The target is Protein ApaG.

Target sequence: MINSPRVCIQVQSVYIEAQSSPDDERYVFAYTVTIRNLGRAPVQLLGRYWLITNGHGRETEVQGEGVVGVQPRIAPGEEYQYTSGAVIETPLGTMQGHYEMIDENGDAFTIDIPVFRLAVPTLIH

Starting nanobody, numbered sequentially along its chain: QLQLVESGGGLVQAGGSMRLSCAASRNTDLVEVGWHRQAPGKQRELVAKILLTSPSYADSVKGRFTISRDNTKNTVYLQMNSLKVEDTAVYYCAARDLLTDDLYWGQGTQVTVSS

This is the structural model for those sequences.
């Protein structure tokens, strides 16, 4: 029986005011993902899947190979961090998904990305 | 369809200065913008980048090069001071589309530092 590799996902997001246009219902966010390999063997990220839900409940799916143009190999005890972005039509929404990974034996597995918020800061009055 | 056009390259004496410009057809997709270079017989290397608002530099150019962005002109600059002969290379502008993660490259501009 093969034990699942231990990989931890953290995500932080930030609203990008300069690239947003609320009058056009365009809210741009950057998100930074940290992928930590807590296991004893290397893993490699092969692909990604995102479900993006806006404040009206409208869902958009994104699927592709790699992240930011690479399929990083992450050694035991190390991490990989990257920043990418999303646009939604509302000042609030969520993202969630998973990464498709490969272990040291070439066997595929997935790692869930816990849901996180995309939110325009509440400092505006 | 994102297009990047470099300018400002040429011949300069060692110790001199030069500013490279990279004009983008759109600025809304440029969250990560940077300069790479490729010297003859060597691999392309990252020189400087801006991620959101945060610049970072290769150790070989830190303190001599400054990357900056003018969003009103959709342009990224590389100010190169105290140039050395080893800075001779083709310099390429690169940008990552925030929303698609696609990487775009300019055509390159030659920088030649003479002794």
């Amino acid at each position: 029986m093969i034990n699942s590799p231990r990989v931890c996902i953290q995500v932080q997001s930030v609203y990008i005011e300069a690239q947003s246009s609320p009058d056009d219902e365009r809210y741009v966010f950057a998100y930074t993902v940290t992928i930590r390999n807590l296991g004893r063997a290397p893993v490699q990220l092969l692909g990604r899947y995102w479900l993006i839900t806006n404040g009206h409940g409208r869902e958009t799916e994104v699927q592709g190979e790699g992240v930011v143009g690479v399929q990083p190999r992450i050694a035991p005890g190390e991490e990989y961090q990257y920043t990418s972005g999303a646009v939604i039509e509302t000042p609030l929404g969520t993202m969630q998904g998973h990464y498709e990974m490969i272990d040291e034996n070439g066997d595929a597995f997935t790692i869930d990305i816990p849901v996180f918020r995309l939110a325009v800061p509440t400092l505006i009055h | 369809q994102l297009q990047l056009v470099e300018s400002g390259g040429g011949l300069v004496q060692a110790g001199g200065s030069m500013r490279l410009s990279c004009a983008a057809s759109r600025n809304t997709d440029l969250v990560e913008v940077g300069w790479h270079r490729q010297a003859p017989g060597k691999q392309r290397e990252l020189v400087a980048k801006i991620l959101l608002t945060s610049p970072s530099y290769a150790d070989s150019v830190k303190g001599r090069f400054t990357i900056s962005r003018d969003n009103t002109k959709n342009t990224v600059y590389l100010q190169m001071n105290s140039l050395k002969v080893e800075d001779t290379a083709v310099y390429y502008c690169a940008a990552r589309d925030l929303l698609t993660d696609d990487l775009y490259w300019g055509q390159g501009t030659q920088v030649t530092v003479s002794s």

All structures and binding outcomes here are computational estimates, and none has been measured.

## Round 1: Arg96 and Asp101

The binder's CDR3 loop takes two swaps, Arg96→Ser and Asp101→Phe, which together are predicted to impair binding severely. In the starting design, both residues rest against target Val68, with Arg96 hydrogen bonding to its backbone and Asp101 to target Ser84. Serine probably lacks the reach for the first bond, and a phenylalanine side chain cannot make the second. The variant has no reliable bound structure, and the starting design remains the current lead.

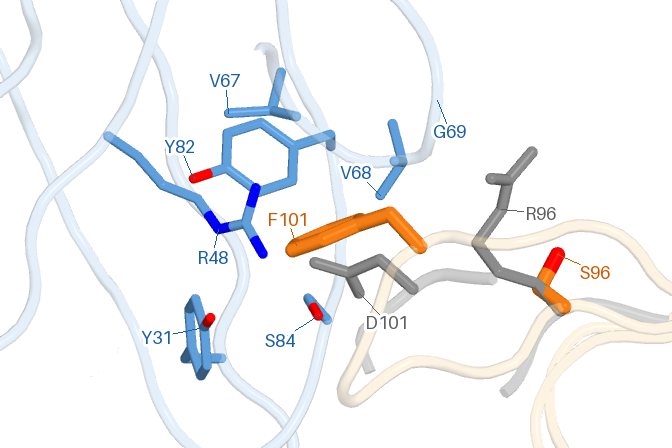
Arg96→Ser and Asp101→Phe are overlaid on the earlier pose near target Val68 and Ser84, with old side chains gray, new ones orange and target residues blue. Throughout, dashed lines are the polar contacts of just the one model drawn; the text goes by what most predictions agree on, which may be fewer bonds.

## Round 2: Val31 and Leu98

Val31→Leu in CDR1 and Leu98→His in CDR3 are predicted to impair binding greatly. Binder Val31 has no consistent contact, whereas Leu98 nestles against target Ala30, Ser84 and Gly85 and shares a backbone hydrogen bond with Gly85. Polar histidine may suit this patch poorly, but the variant cannot be placed with confidence, and either swap could be responsible.

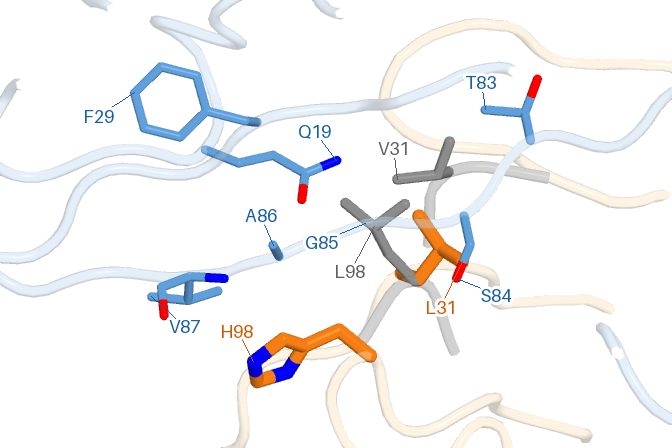
Val31→Leu and Leu98→His are shown with target Gln19, Ser84 and Gly85.

## Round 3: Asp29

With Asp29→Gly in CDR1, predicted binding is essentially unchanged. The aspartate only grazes target Gln19, and glycine makes no lasting contact, so there seems to be little to lose. The swap is not kept.

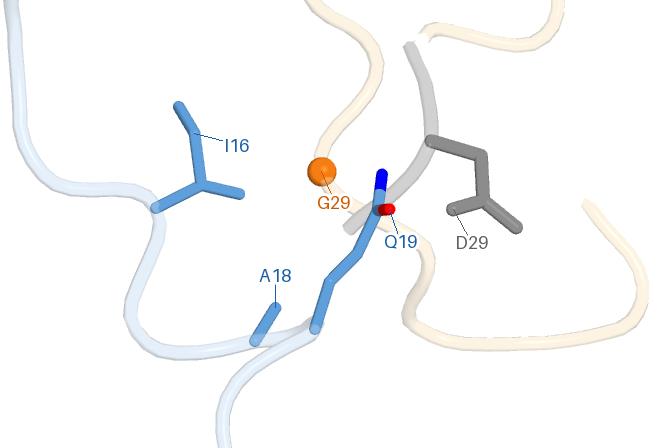
Asp29→Gly appears near target Ile16, Ala18 and Gln19, with the old binder overlaid on the new pose.

## Round 4: Leu51

Leu51→Val in CDR2 is predicted to improve binding greatly. Leucine only brushes Thr83, on a target strand, while valine packs against it. The shorter, β-branched side chain may let the two surfaces settle together more neatly.

This variant becomes the current lead, and its other contacts differ somewhat. Binder Arg96 now hydrogen bonds to the backbone of target Thr83, and binder Asp29 rests against target Gln19. Target Ser84 bonds with the backbone of binder Leu98 instead of with Asp101.

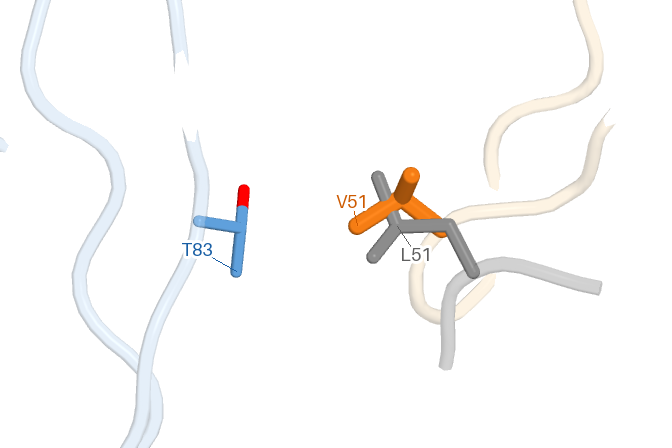
Leu51→Val is shown beside target Thr83.

## Round 5: Asp101

The CDR3 swap Asp101→Pro is predicted to impair binding sharply. In the current lead, the aspartate lies against target Val68; with proline, no convincing complex emerges. Proline restricts the backbone and removes its amide hydrogen, which could distort the loop.

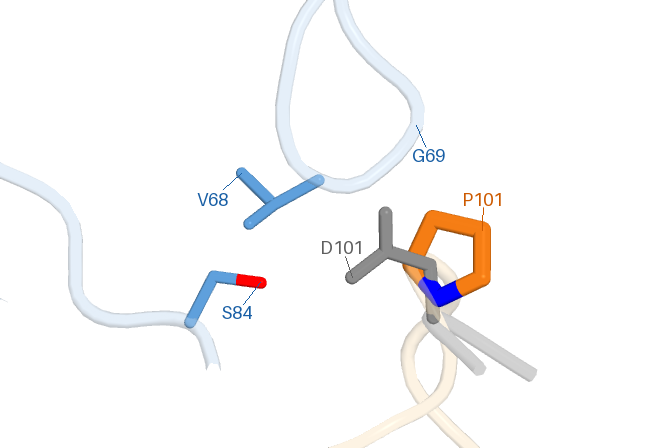
Asp101→Pro is shown with target Val68, Gly69 and Ser84.

## Round 6: Asp29 and Leu99

Pairing Asp29→Ser in CDR1 with Leu99→His in CDR3 is predicted to impair binding severely. Binder Leu99 covers target Gly85, Ala86 and Val87, a nonpolar stretch of strand that probably favors leucine over histidine. The variant's placement is uncertain, however, and a change in how binder position 29 meets target Gln19 could contribute.

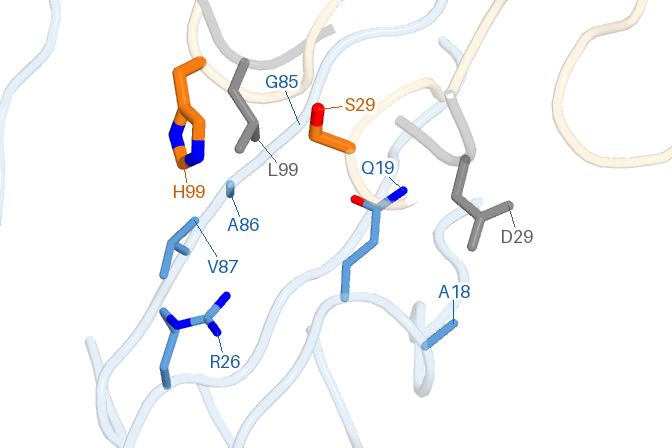
Asp29→Ser and Leu99→His appear with target Gln19, Gly85, Ala86 and Val87.

## Round 7: Asp29 and Leu30

Two CDR1 swaps, Asp29→Ala and Leu30→Tyr, leave predicted binding about the same. Alanine gives up the contact with target Gln19, while tyrosine reaches target Ile16, Ala18 and Gln19 from a previously unengaged position. Elsewhere, binder Leu99 gains target Val28, and binder Asp101 loses target Val68. These gains and losses may cancel, so a new aromatic contact need not mean a better design. Neither swap is carried forward.

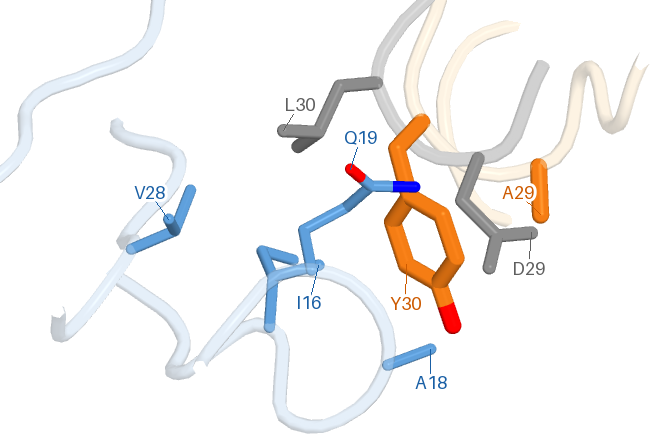
Asp29→Ala and Leu30→Tyr are shown with target Ile16, Ala18, Gln19 and Val28.

## Round 8: Leu98

On its own, Leu98→Asn is predicted to impair binding greatly. The binder's leucine leans on target Ser84, and its backbone hydrogen bonds to target Ser84 and Gly85. Asparagine offers the same backbone groups and a similar size, yet gives no dependable pose. This suggests that the hydrophobic side chain helps hold the backbone where those bonds can form.

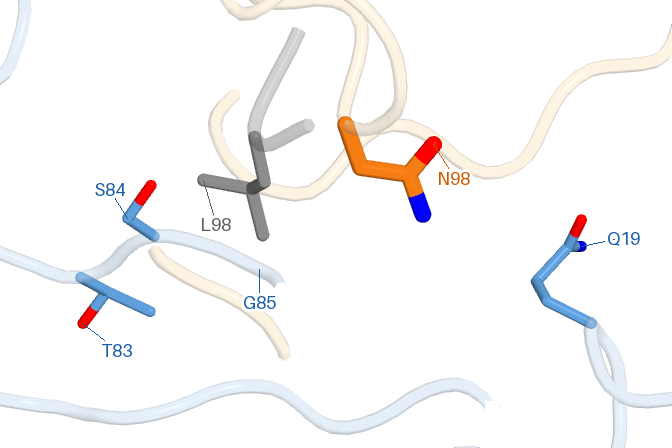
Leu98→Asn is overlaid on the earlier pose beside target Thr83, Ser84 and Gly85.

## Round 9: Arg96 and Leu98

Arg96→Trp comes with Leu98→Ser, and the pair is predicted to impair binding heavily. The original CDR3 residues connect target Val68 and Thr83 on one side with Ser84 and Gly85 on the other. Their replacements cannot be reliably located on the target. Rigid tryptophan may fail to follow arginine's path, while serine supplies little of leucine's nonpolar surface.

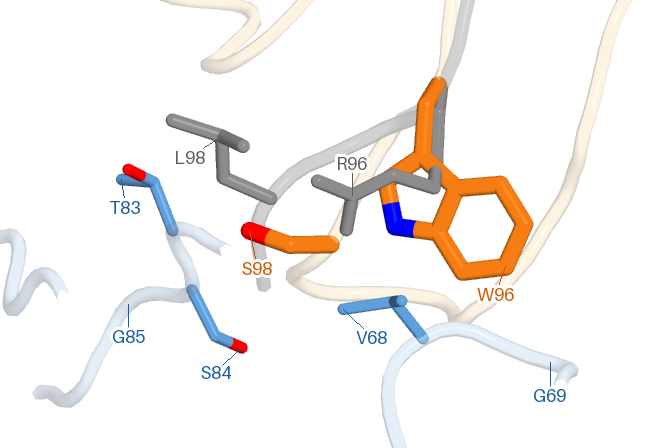
Arg96→Trp and Leu98→Ser are overlaid on the earlier pose near target Val68, Thr83, Ser84 and Gly85.

## Round 10: Arg96

Arg96→Gly removes a binder side chain altogether and is predicted to impair binding severely. Arginine's long arm lies along target Val68 and hydrogen bonds to the backbone of target Thr83. Without it, the modelled complex is unreliable, plausibly because those contacts are gone and glycine loosens CDR3.

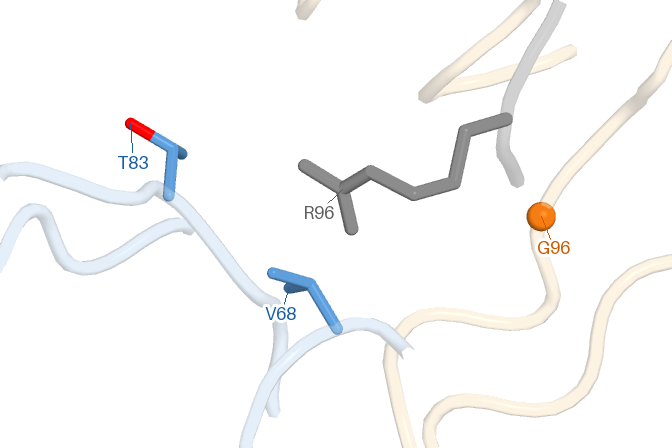
Arg96→Gly is shown with target Val68 and Thr83.

## Round 11: Leu99

Further along CDR3, Leu99→Gly is predicted to impair binding greatly. Glycine has no side chain to spread over target Gly85, Ala86 and Val87, and the binder finds no clear seat. Because the swap stands alone, it points to a role for this leucine in packing, loop shape or both.

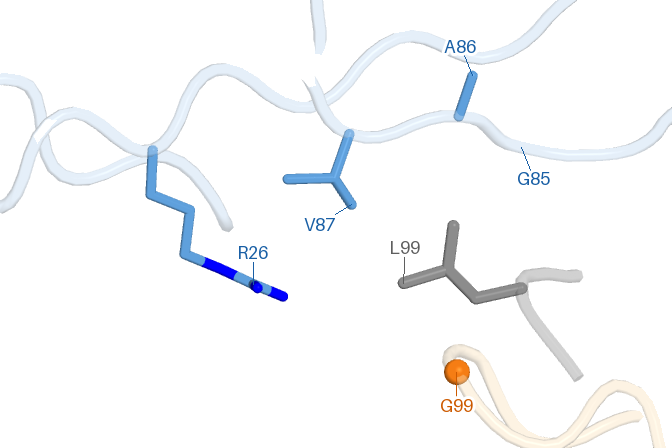
Leu99→Gly is overlaid on the earlier pose beside target Gly85, Ala86 and Val87.

## Round 12: Arg96

Arg96→Thr is predicted to impair binding strongly. The binder still adopts a pose, but threonine keeps neither the packing against target Val68 nor the bond to target Thr83. Binder Leu99 also loses target Val87, although binder Leu52 gains target Val14. Threonine can donate a hydrogen bond, so the likely problem is its short reach.

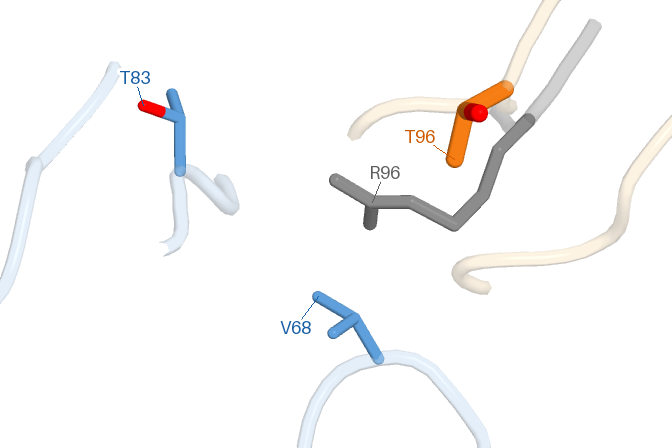
Arg96→Thr appears beside target Val68 and Thr83.

## Round 13: Asp29 and Leu98

Together, Asp29→Lys and Leu98→Phe are predicted to impair binding severely. The first reverses a binder charge next to target Gln19, and the second puts a broad ring where leucine meets target Ser84. Hydrophobicity alone may be insufficient at position 98, though two swaps and no trustworthy structure leave the cause open.

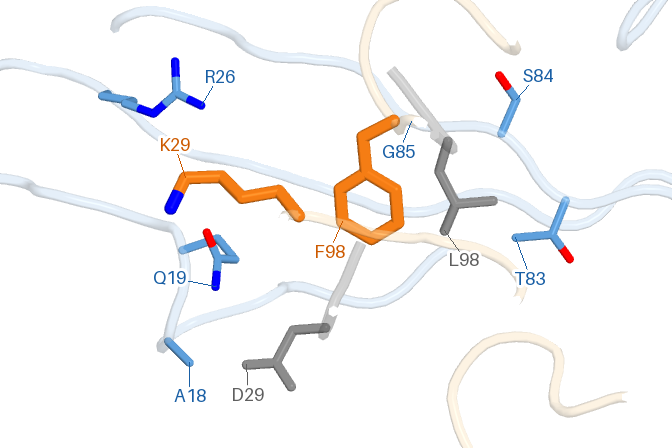
Asp29→Lys and Leu98→Phe are overlaid on the earlier pose near target Gln19, Ser84 and Gly85.

## Round 14: Leu30 and Leu99

The binder next takes Leu30→Val and Leu99→Tyr, a combination predicted to impair binding greatly. Leu30 has no regular partner on the target, so suspicion falls mainly on the tyrosine, which may be too bulky where Leu99 meets target Gly85, Ala86 and Val87. No reliable pose is available to support that reading, and an indirect effect of valine remains possible.

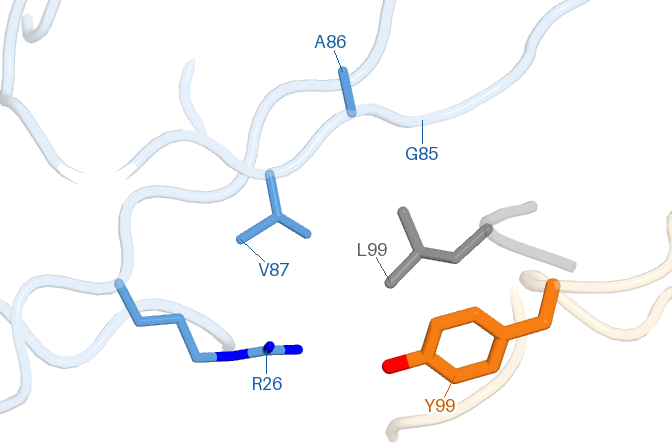
Leu99→Tyr is overlaid on the earlier pose near target Arg26, Gly85, Ala86 and Val87.

## Round 15: Leu30 and Leu98

Two aromatic swaps, Leu30→Trp and Leu98→Tyr, are predicted to impair binding sharply. Binder Trp30 meets target Gln19, while binder Tyr98 keeps both backbone hydrogen bonds and presses against target Thr83 and Ser84. However, the binder shifts, and its Asp29 loses contact with target Gln19. The contacts alone do not explain so large a drop; the rings may force a poorer overall fit.

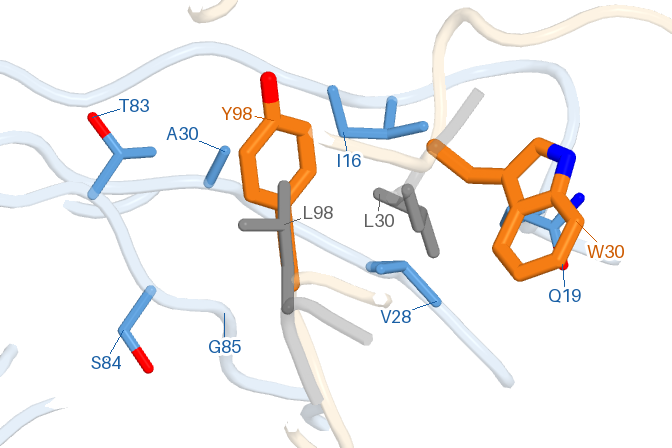
Leu30→Trp and Leu98→Tyr are shown with target Gln19, Thr83, Ser84 and Gly85.

## Round 16: Asn27 and Asp101

Combining Asn27→Gln in CDR1 with Asp101→Tyr in CDR3 is predicted to impair binding severely. Binder Asn27 makes no persistent contact, and its swap is conservative. The likelier cause is a large ring replacing the small acid beside target Val68, although the variant's contacts are too uncertain to tell.

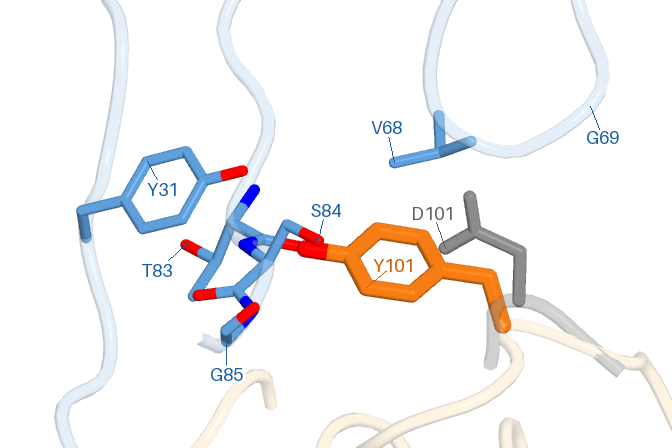
Asp101→Tyr is overlaid on the earlier pose near target Val68, Gly69 and Ser84.

## Round 17: Pro55 and Asp101

Pro55→Thr in CDR2 and Asp101→Glu in CDR3 are predicted to improve binding. Where aspartate simply rests against target Val68, glutamate packs against both Val68 and Ser84, hydrogen bonding to the backbone of the former and to the latter. Its extra methylene plausibly lets the same charge span the gap. Binder position 55 has no steady contact before or after, but replacing proline could alter CDR2, so the credit belongs to the pair.

Elsewhere, binder Leu52 gains target Val14, binder Asp29 trades packing for a backbone hydrogen bond to target Gln19, and binder Leu98 loses its backbone bond to target Ser84. Both swaps join Val51 in the current lead.

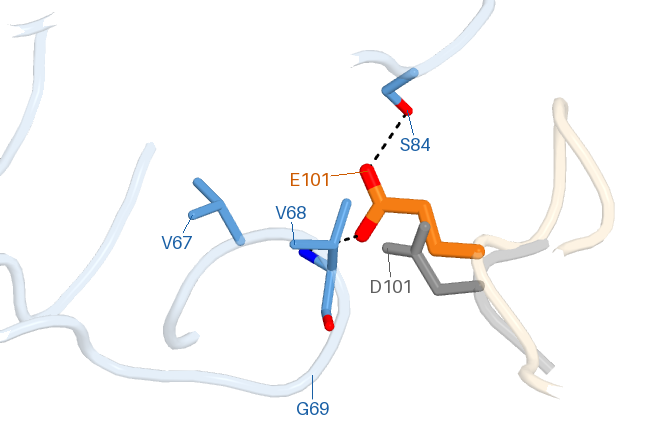
Asp101→Glu is shown with target Val67, Val68, Gly69 and Ser84.

## Round 18: Leu98 and Leu99

The adjacent swaps Leu98→Asp and Leu99→His are predicted to impair binding greatly. In the current lead, these leucines together cover target Ala30, Ser84, Gly85 and Ala86. Burying a charge and a polar ring on that uncharged surface is probably costly, and the variant yields no credible bound arrangement.

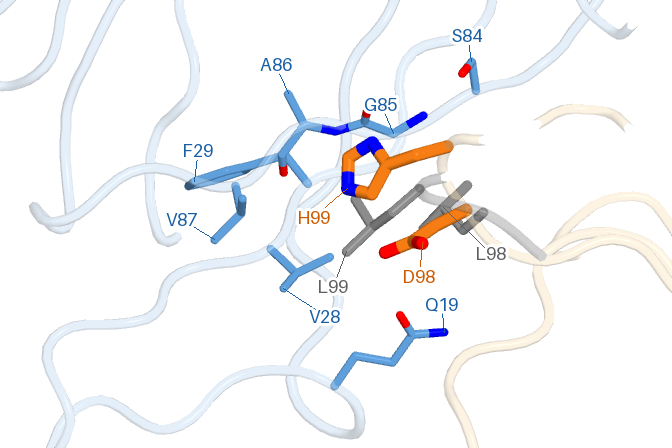
Leu98→Asp and Leu99→His are overlaid on the earlier pose near target Ser84, Gly85, Ala86 and Val87.

## What ApaG wants from a binder

The best design in the series comes from round 17 and carries Leu51→Val, Pro55→Thr and Asp101→Glu. It is predicted to bind far better than the start, with moderate confidence in its modelled interface.

Final sequence: QLQLVESGGGLVQAGGSMRLSCAASRNTDLVEVGWHRQAPGKQRELVAKIVLTSTSYADSVKGRFTISRDNTKNTVYLQMNSLKVEDTAVYYCAARDLLTEDLYWGQGTQVTVSS

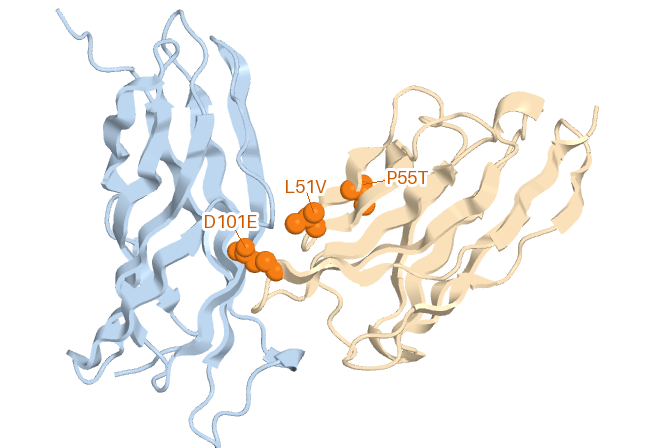
The final complex shows the target in pale blue and the binder in pale orange, with side chains that differ from the start as orange spheres.

The predictions favor an interface carried by CDR3, spanning the target's Val68 loop and the strand around Ser84 and Gly85. At binder position 96 they prefer long, flexible arginine against target Val68. At binder positions 98 and 99 they prefer leucines over the target's small residues, with the backbone of Leu98 bonded to target Gly85. Binder position 101 does best with an acid, especially glutamate reaching both target Val68 and Ser84, though glutamate is tested only alongside binder Thr55.

In the binder's CDR2, compact Val51 is favored over leucine against target Thr83, and Leu52 adds a nonpolar contact with target Val14. Binder positions 29 and 30 tolerate some changes without a predicted gain. The predictions argue against shortening Arg96, making Leu98 polar, stripping the side chain from Leu99 or putting proline at 101. Aromatic rings at these four binder positions also look unfavorable, although that evidence comes entirely from paired swaps.